Engineer: The target is bacterial reactive intermediate/imine deaminase.

Target sequence: MKIETITTPEAPKAIGPYSQALKVHDCHSSIAAGLIFVSGQLPMDPESAIITGQNISEQTQRCLMNIMAILKAANATINQILKVTVFMTDLAGFNEFNSVYEKFMGNHKPARACVQVNALPKGAMIEIDAIALGTMEDEA

Starting binder: RRLSLKEIEDKAAELAKKDLRKKGIKVEQIVFFVDKVTSSDDDDDDLEVILRGFLPDEVGPIALYKIRIKKGKVKILN

Co-folded model of the target and the binder:
């Protein structure tokens, strides 16, 4: 088993004792797929680290774009997402969130949980994490 | 040598940007992601790529391309 730290400037920088994502490699195969654990993404602009978006729809898009950027750095695509967890401060916005989520996922339907929480960092309305399947890579 | 996902994305996005510019669309703010890569039947140098473009300020994808990459040649299919 090997653990790789994933970083990219195309998503918000990790500003604490965590990583943007970790990729776990299977030790039983020289080219086996692994798992990618993406840290919860706030709707932050990657460069400024300021919350962007004035409503659930805009904040949902920013979170999902940050996840996609991290998956890209891990050599993975959206259809490799296995599990998504969604944290919202107000579930009254669920249909608005879900409309944007559907546009991003298309025909892909990961396992999903969505829960209401009392608060999120930086006053965000939504935070999203993901677990994805790694890509099997050919040897160079 | 097989192309990496990053190389595939870069080639596909470059062609998509050229096409969008011809349509008068500003491309500098667009972020592209590869959704899917599939090989042709008997030739894994012949790739079909699904590429989407997003604007941070506009909800949902603003561009969708199906692109063929074969031996360095890049062509929009849709």
């Amino acid at each position: 088993m090997k653990i790789e730290t994933i970083t990219t400037p195309e998503a918000p920088k990790a500003i604490g004792p965590y990583s943007q994502a970790l990729k776990v490699h299977d030790c039983h195969s020289s080219i086996a797929a692994g798992l990618i654990f993406v840290s919860g993404q706030l709707p932050m602009d990657p460069e400024s680290a300021i919350i962007t978006g004035q409503n659930i729809s805009e904040q949902t898009q920013r979170c999902l774009m940050n996840i996609m950027a991290i998956l890209k750095a891990a050599n993975a695509t959206i259809n490799q997402i296995l599990k998504v967890t969604v944290f919202m401060t107000d579930l009254a916005g669920f249909n608005e969130f879900n409309s944007v989520y559907e546009k991003f996922m298309g025909n892909h339907k990961p396992a999903r949980a969505c829960v209401q929480v009392n608060a999120l960092p930086k006053g965000a309305m939504i935070e999203i994490d993901a677990i994805a399947l790694g890509t099997m890579e050919d040897e160079a | 040598r097989r192309l990496s996902l990053k190389e595939i994305e870069d080639k596909a996005a470059e062609l998509a940007k050229k096409d969008l510019r011809k349509k008068g669309i500003k491309v500098e703010q667009i972020v592209f992601f590869v959704d899917k890569v599939t090989s042709s039947d008997d030739d894994d140098d012949d790739l079909e790529v699904i590429l989407r473009g997003f604007l941070p300020d506009e909800v949902g994808p603003i561009a969708l391309y199906k692109i063929r990459i074969k031996k360095g040649k890049v062509k929009i299919l849709n």

Analyst: All structures and binding effects here are predicted, not measured.

Engineer: The first step is p.Val59Leu, in a binder loop where valine rests against target Ser57, Glu58 and Val100. What happens?

Analyst: The predicted effect is positive, making this the incumbent, the best design so far and the basis for the next step. Leucine keeps those contacts and adds target Gln61, so its longer reach probably fills the site better.

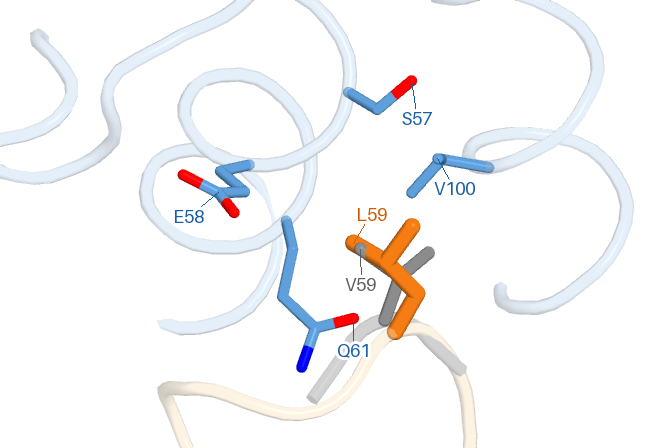
Binder p.Val59Leu by target Ser57, Glu58, Gln61 and Val100, with the old side chain gray, the new orange and target residues blue. Each close-up shows one of several predicted models, with close polar atoms joined by dashes; some don't hold up in repeat predictions, and the text doesn't count them.

Engineer: Next is p.Arg2Thr + p.Leu5Met + p.Phe33Met + p.Glu58Lys. What do the old residues touch?

Analyst: Binder Arg2 forms a salt bridge with target Asp138, and helical Leu5 meets target Asn75, Ala76 and Thr77. On the binder's first strand, Phe33 covers target Met68, Ala69 and Lys72, while binder Glu58 hydrogen-bonds through its backbone to target Gln61.

The variant ranks far lower. The salt bridge disappears, Met5 loses target Ala76, and Met33 trades target Ala69 and Lys72 for Ile78. Any of these losses could contribute.

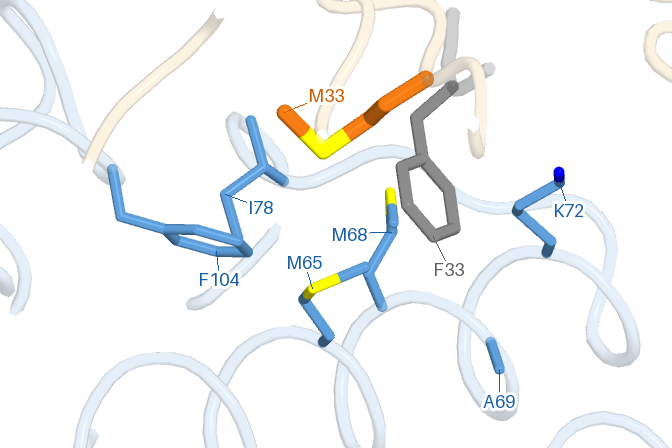
Binder p.Phe33Met with target Met68, Ala69, Lys72 and Ile78.

Engineer: What about p.Glu58Asp + p.Leu59Lys, where the loop bonds to target Gln61 and leucine also meets target Ser57, Glu58 and Val100?

Analyst: The pair is predicted to destabilize the complex greatly. Asp58 retains the backbone bond. Lys59 gains one to target Lys103 but stops packing against target Glu58 and Gln61, suggesting that a charged chain replaces leucine poorly.

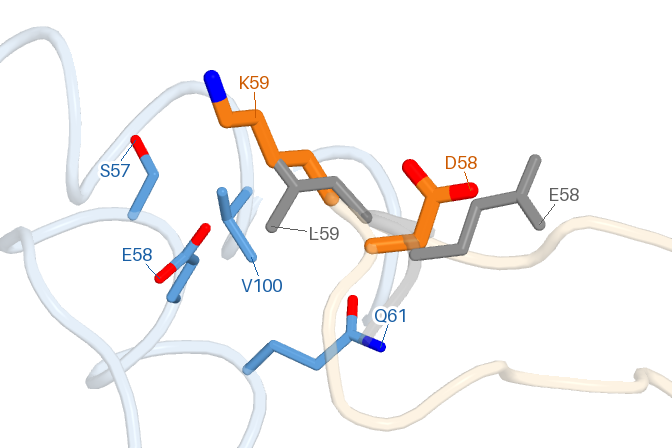
Binder p.Glu58Asp + p.Leu59Lys with target Ser57, Glu58, Gln61 and Val100.

Engineer: And p.Arg2Gln + p.Glu9Phe + p.Phe32Leu + p.Phe54Leu?

Analyst: Binder Arg2 and Glu9 pair with the opposite charges of target Asp138 and Lys72. Binder Phe32 grazes that lysine, and Phe54, on the second strand, lies against target Met65, Met68 and Phe104.

The predicted effect is strongly negative. Both salt bridges go, although Phe9 still touches the lysine, and Leu54 misses target Met68. Lost charge pairing is a plausible cause, but it is not isolated.

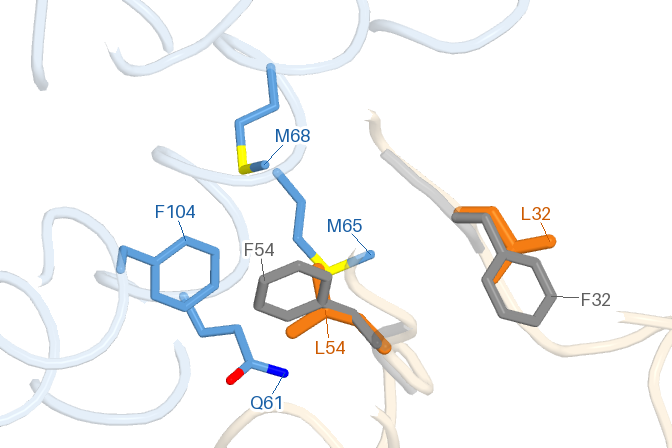
Binder p.Phe32Leu + p.Phe54Leu with target Gln61, Met65, Met68 and Phe104.

Engineer: In the binder helix, Leu5 meets target Asn75, Ala76 and Thr77, while Lys6 has no lasting partner. How does p.Leu5Ile + p.Lys6Arg fare?

Analyst: It ranks higher and becomes the incumbent. Ile5 keeps the packing and adds a backbone hydrogen bond to target Asn75. Arg6 forms a salt bridge with target Glu10, though it also approaches the positive target Lys72. The new bonds presumably outweigh that repulsion.

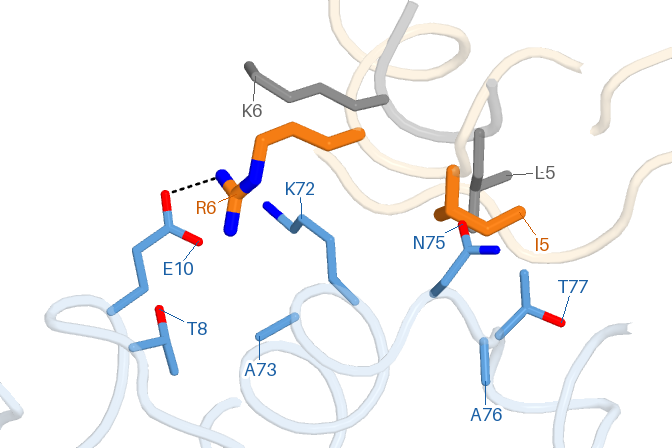
Binder p.Leu5Ile + p.Lys6Arg with target Glu10, Lys72, Asn75, Ala76 and Thr77.

Engineer: What comes of p.Lys22Asn + p.Val34Pro + p.Leu59Lys + p.Pro61Asn?

Analyst: Binder Lys22 has no regular contact, Val34 touches target Thr77, Leu59 meets target Ser57, Glu58 and Gln61, and Pro61 brushes target Lys103.

This ranks far lower, and the binder cannot be placed reliably, so its new contacts are unknown. Proline lacks a backbone amide hydrogen and might disrupt the first strand, and lysine again removes a nonpolar residue at 59.

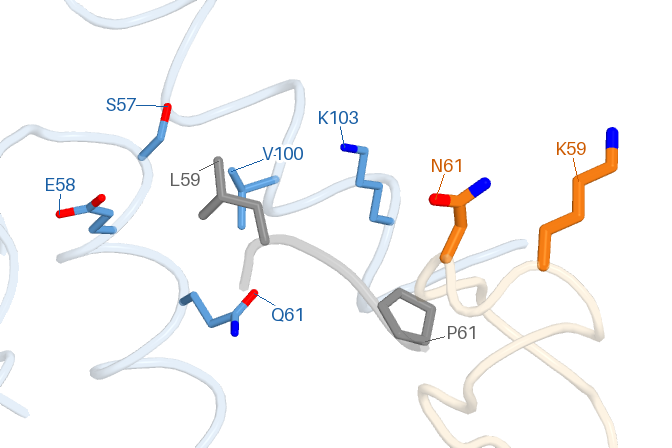
Binder p.Leu59Lys + p.Pro61Asn, overlaid on the earlier pose, with target Ser57, Gln61, Val100 and Lys103.

Engineer: How about p.Ser4Thr + p.Asp35Tyr + p.Phe54Val + p.Leu59Ile?

Analyst: Binder Ser4 skims target Asn75. Strand residue Asp35 touches target Ile78 and makes backbone bonds to target Thr77 and Asn79. Phe54 covers target Met65, Met68 and Phe104, and Leu59 sits as before.

The set is predicted to stabilize the complex, and all four mutations enter the incumbent. Tyr35 packs against target Ile78, Asn79 and Met105, hydrogen-bonding to Asn79 and the backbones of Met105 and His108. Val54 gives up target Met68, Ile59 exchanges target Gln61 for Val100, and Thr4 changes little. Tyrosine's ring and hydroxyl offer an attractive explanation, but the credit cannot be separated.

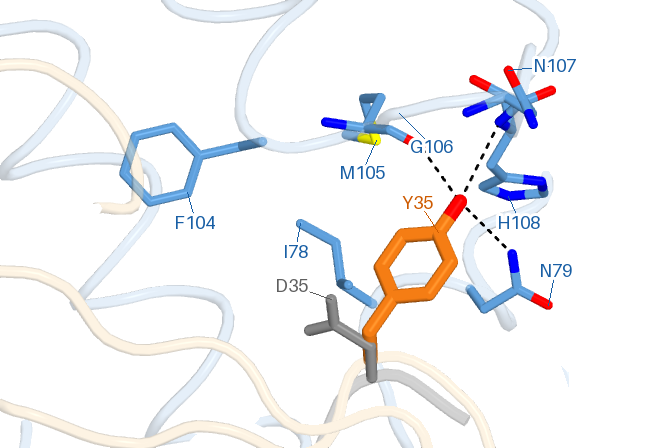
Binder p.Asp35Tyr with target Ile78, Asn79, Met105 and His108.

Engineer: Then comes p.Thr4Ser + p.Val34Asp + p.Glu58Lys + p.Pro61Arg.

Analyst: Binder Thr4 hardly reaches target Asn75, Val34 contacts target Thr77, Glu58 bonds to target Gln61, and Pro61 now leans on target Lys103 and Phe104.

The predicted effect is sharply negative, with no dependable bound arrangement. Aspartate is a poor strand former, and arginine could repel target Lys103, but both explanations are conjecture.

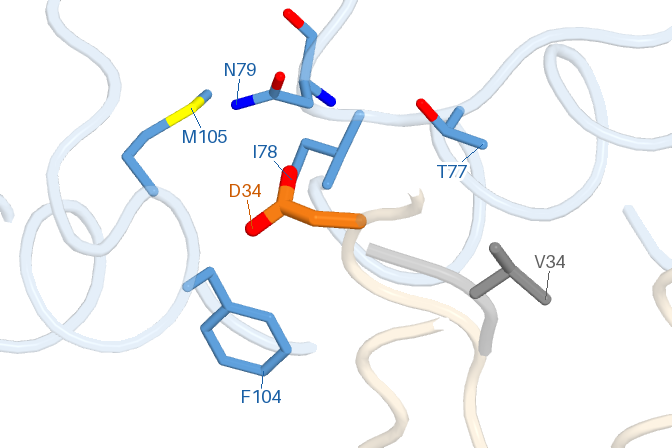
Binder p.Val34Asp, overlaid on the earlier pose, with target Thr77, Ile78 and Asn79.

Engineer: Binder Ile59 nestles against target Ser57, Glu58 and Val100. What does p.Ile59Ala do alone?

Analyst: It is predicted to destabilize the complex. Alanine loses those contacts and only grazes target Lys103. Binder Gly60 also loses its bond to target Gln61, and binder Pro61 its packing, so the larger side chain appears to hold the surrounding loop in place.

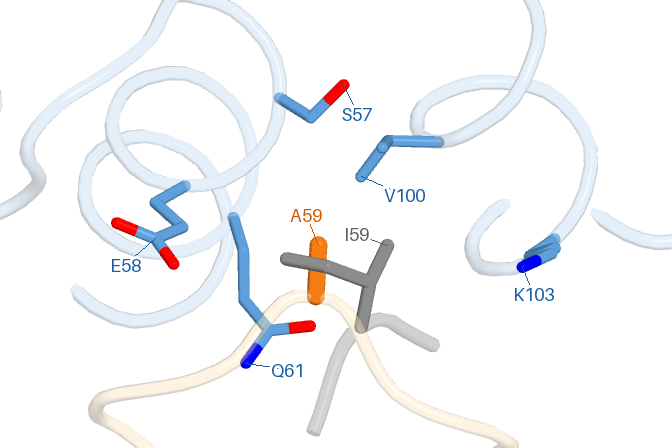
Binder p.Ile59Ala with target Ser57, Glu58, Val100 and Lys103.

Engineer: And p.Val31Ile, where the first strand touches target Met65?

Analyst: The ranking is essentially unchanged, so the incumbent stays. Isoleucine meets the same methionine, and its extra carbon apparently adds nothing useful.

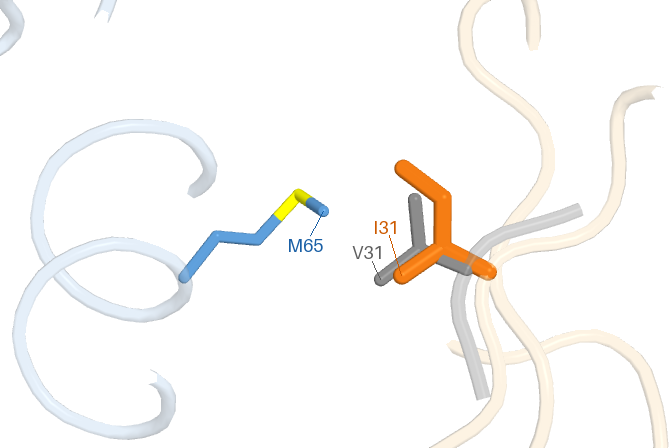
Binder p.Val31Ile with target Met65.

Engineer: What follows from p.Arg2Trp + p.Glu9Asn + p.Leu55Phe + p.Ile59Asp?

Analyst: Binder Arg2 bonds to target Met136 and Asp138, Glu9 pairs with target Lys72, Leu55 brushes target Gln61, and Ile59 occupies the site by target Val100.

The design ranks lower. Trp2 lies against target Met136 and Glu137, while Phe55 and Asp59 gain backbone bonds to target Gln61 and Lys103, respectively. These probably fail to repay the lost salt bridges at 2 and 9 and the lost packing at 59.

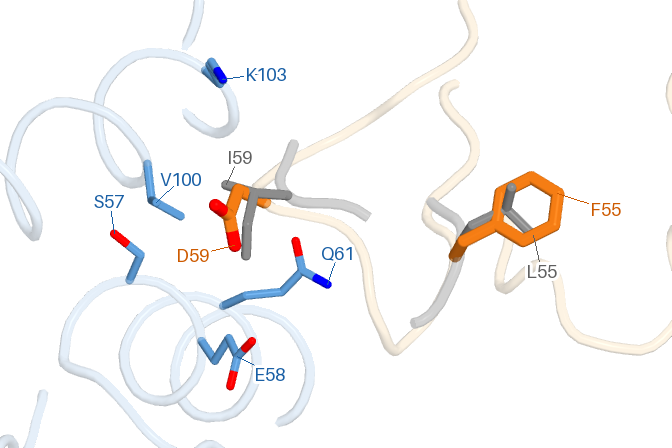
Binder p.Leu55Phe + p.Ile59Asp with target Ser57, Gln61, Val100 and Lys103.

Engineer: Consider p.Ile5Val + p.Arg6Met + p.Tyr35Leu + p.Pro56Trp.

Analyst: Binder Ile5 lies along target Asn75 to Thr77, Arg6 pairs with target Glu10, Tyr35 bonds to target Asn79, Met105 and His108, and Pro56 just reaches target Gln61.

A large destabilization is predicted, and the binder's placement is uncertain. Leucine lacks tyrosine's hydroxyl and methionine lacks arginine's charge, which may cost two attachment points at once.

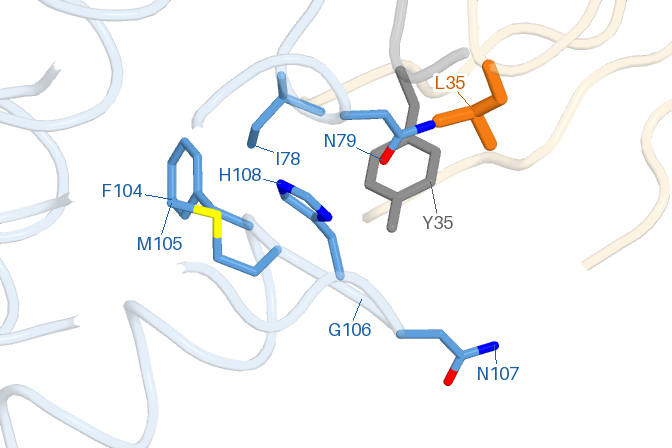
Binder p.Tyr35Leu with target Ile78, Asn79, Met105 and His108.

Engineer: What of p.Arg6Leu + p.Val34Phe + p.Glu58Met + p.Ile59Phe? The old residues' partners include target Glu10, Thr77, Gln61 and Val100, respectively.

Analyst: It ranks far lower, without a trustworthy structure to show new contacts. Leucine cannot keep the salt bridge, and the aromatic rings may crowd sites that suit smaller, branched residues.

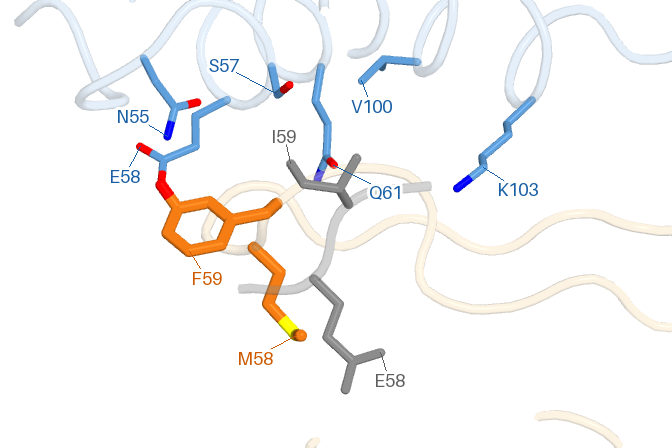
Binder p.Glu58Met + p.Ile59Phe with target Ser57, Glu58, Gln61 and Val100.

Engineer: How does p.Val34Ile compare, at the strand's contact with target Thr77?

Analyst: The predicted effect is neutral, and valine stays. Isoleucine preserves the contact, probably because both side chains are similarly branched and comfortable in a strand.

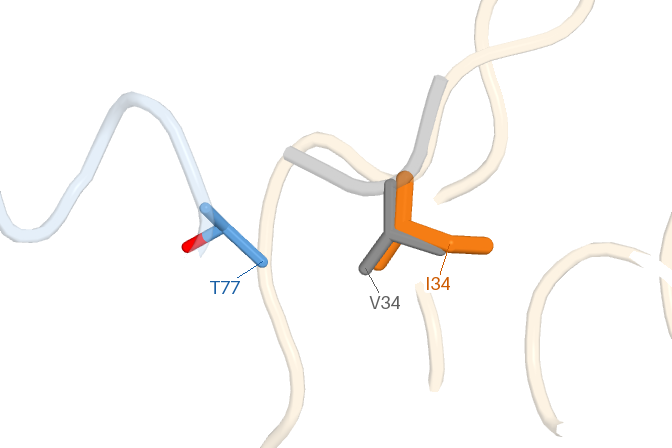
Binder p.Val34Ile with target Thr77.

Engineer: And p.Glu58Lys alone, where the binder's backbone bonds to target Gln61?

Analyst: It ranks about level and is not kept. The bond survives the charge reversal, as expected for a backbone interaction. This suggests that the earlier drops involving this mutation owe more to its companions, although the backgrounds are not all the same.

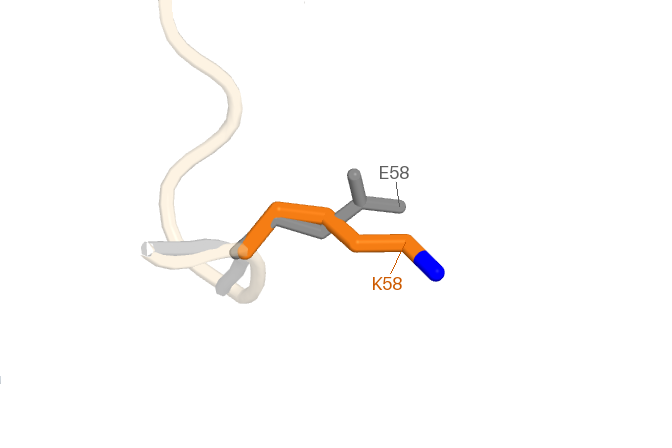
Binder p.Glu58Lys, with no target residue near enough to draw.

Engineer: What about combining them as p.Val34Ile + p.Glu58Lys, at those contacts with target Thr77 and Gln61?

Analyst: No appreciable change is predicted, and the incumbent holds. Both contacts persist, with no sign that the mutations help each other.

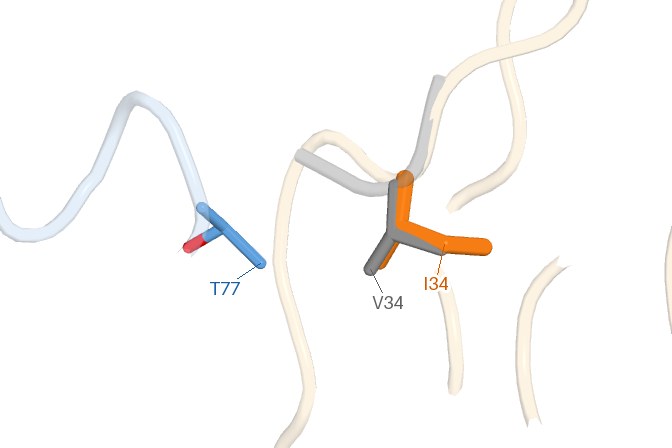
Binder p.Val34Ile in the paired variant, with target Thr77.

Engineer: Binder loop residue Ile30 has no consistent contact with the target. What does p.Ile30Val do?

Analyst: It leaves the ranking much the same and is not adopted. Valine finds no partner either, which likely explains the indifference.

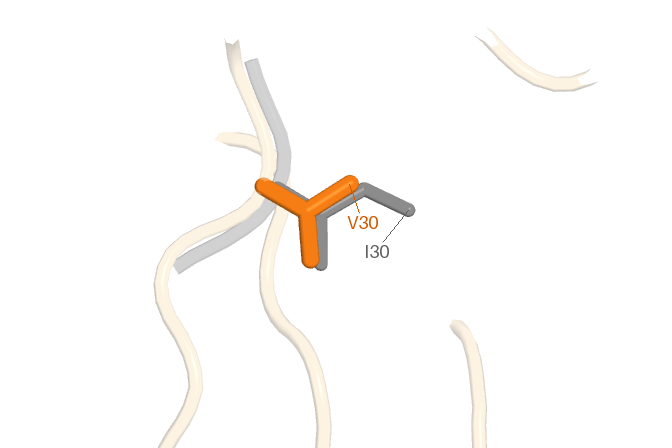
Binder p.Ile30Val, with no target residue within drawing range.

Engineer: How does p.Arg2Tyr + p.Thr4Met + p.Val34Thr + p.Arg52Thr fare?

Analyst: Binder Arg2 holds target Met136 and Asp138, Thr4 skims target Asn75, Val34 meets target Thr77, and Arg52, on the second strand, bonds to the backbone of target Lys103.

The predicted effect is negative. Tyr2 touches target Glu137 instead, Met4 stays marginal, and Thr52 only brushes target Ile78. Thr34 adds a backbone bond with target Ile78, but binder Tyr35 loses its bond to target Asn79. That loss and the missing arginine bonds may outweigh the gains.

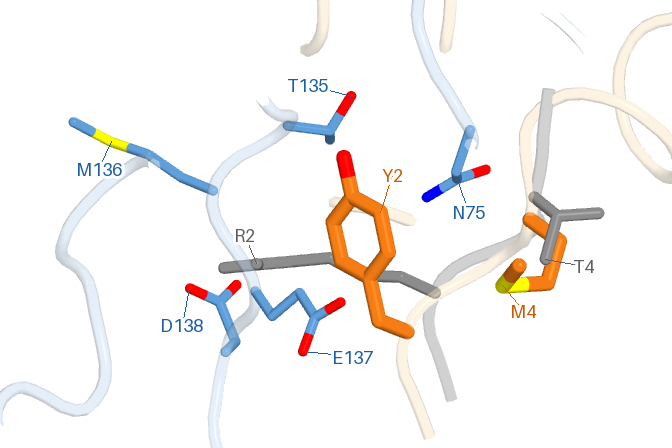
Binder p.Arg2Tyr + p.Thr4Met with target Asn75, Met136, Glu137 and Asp138.

Engineer: Which design is best overall?

Analyst: The incumbent from the seventh step, which ranks far higher than the start and has a confidently predicted interface. Relative to the start, it carries p.Ser4Thr + p.Leu5Ile + p.Lys6Arg + p.Asp35Tyr + p.Phe54Val + p.Val59Ile.

Final binder: RRLTIREIEDKAAELAKKDLRKKGIKVEQIVFFVYKVTSSDDDDDDLEVILRGVLPDEIGPIALYKIRIKKGKVKILN

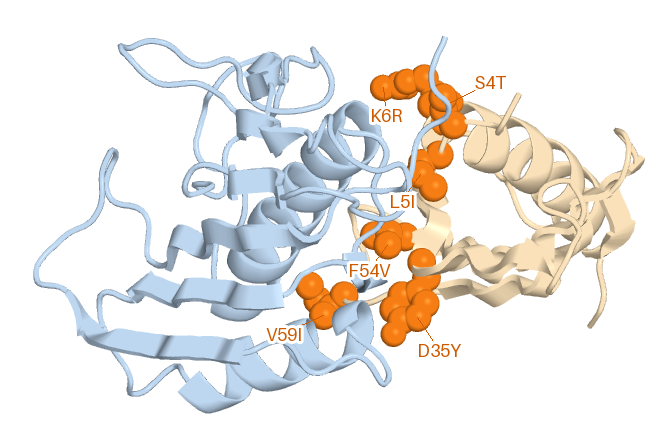
The final complex, with the target pale blue, the binder pale orange and side chains that differ from the start as orange spheres.

Engineer: What does this target want from a binder?

Analyst: The clearest predicted preference is for a branched, nonpolar residue at binder position 59, against target Ser57, Glu58 and Val100. In single mutations, leucine ranks above valine and isoleucine above alanine.

On evidence from combined mutations, the predictions also favor binder Tyr35 reaching target Asn79, Met105 and His108, and Ile5 along target Asn75 to Thr77. They favor complementary charges too, with binder Arg2, Arg6 and Glu9 facing target Asp138, Glu10 and Lys72, and binder Arg52 bonding to the backbone of target Lys103. Nonpolar binder residues Val31, Phe33, Val54 and Pro61 cover the patch formed by target Met65, Met68 and Phe104.

Conservative swaps at binder positions 30, 31 and 34 appear tolerated, as does lysine at 58. The predictions argue against shrinking 59 to alanine. Less certainly, since the changes come in groups, they disfavor charged or aromatic residues at 59, proline, aspartate or phenylalanine at 34, and giving up the salt bridges or Tyr35.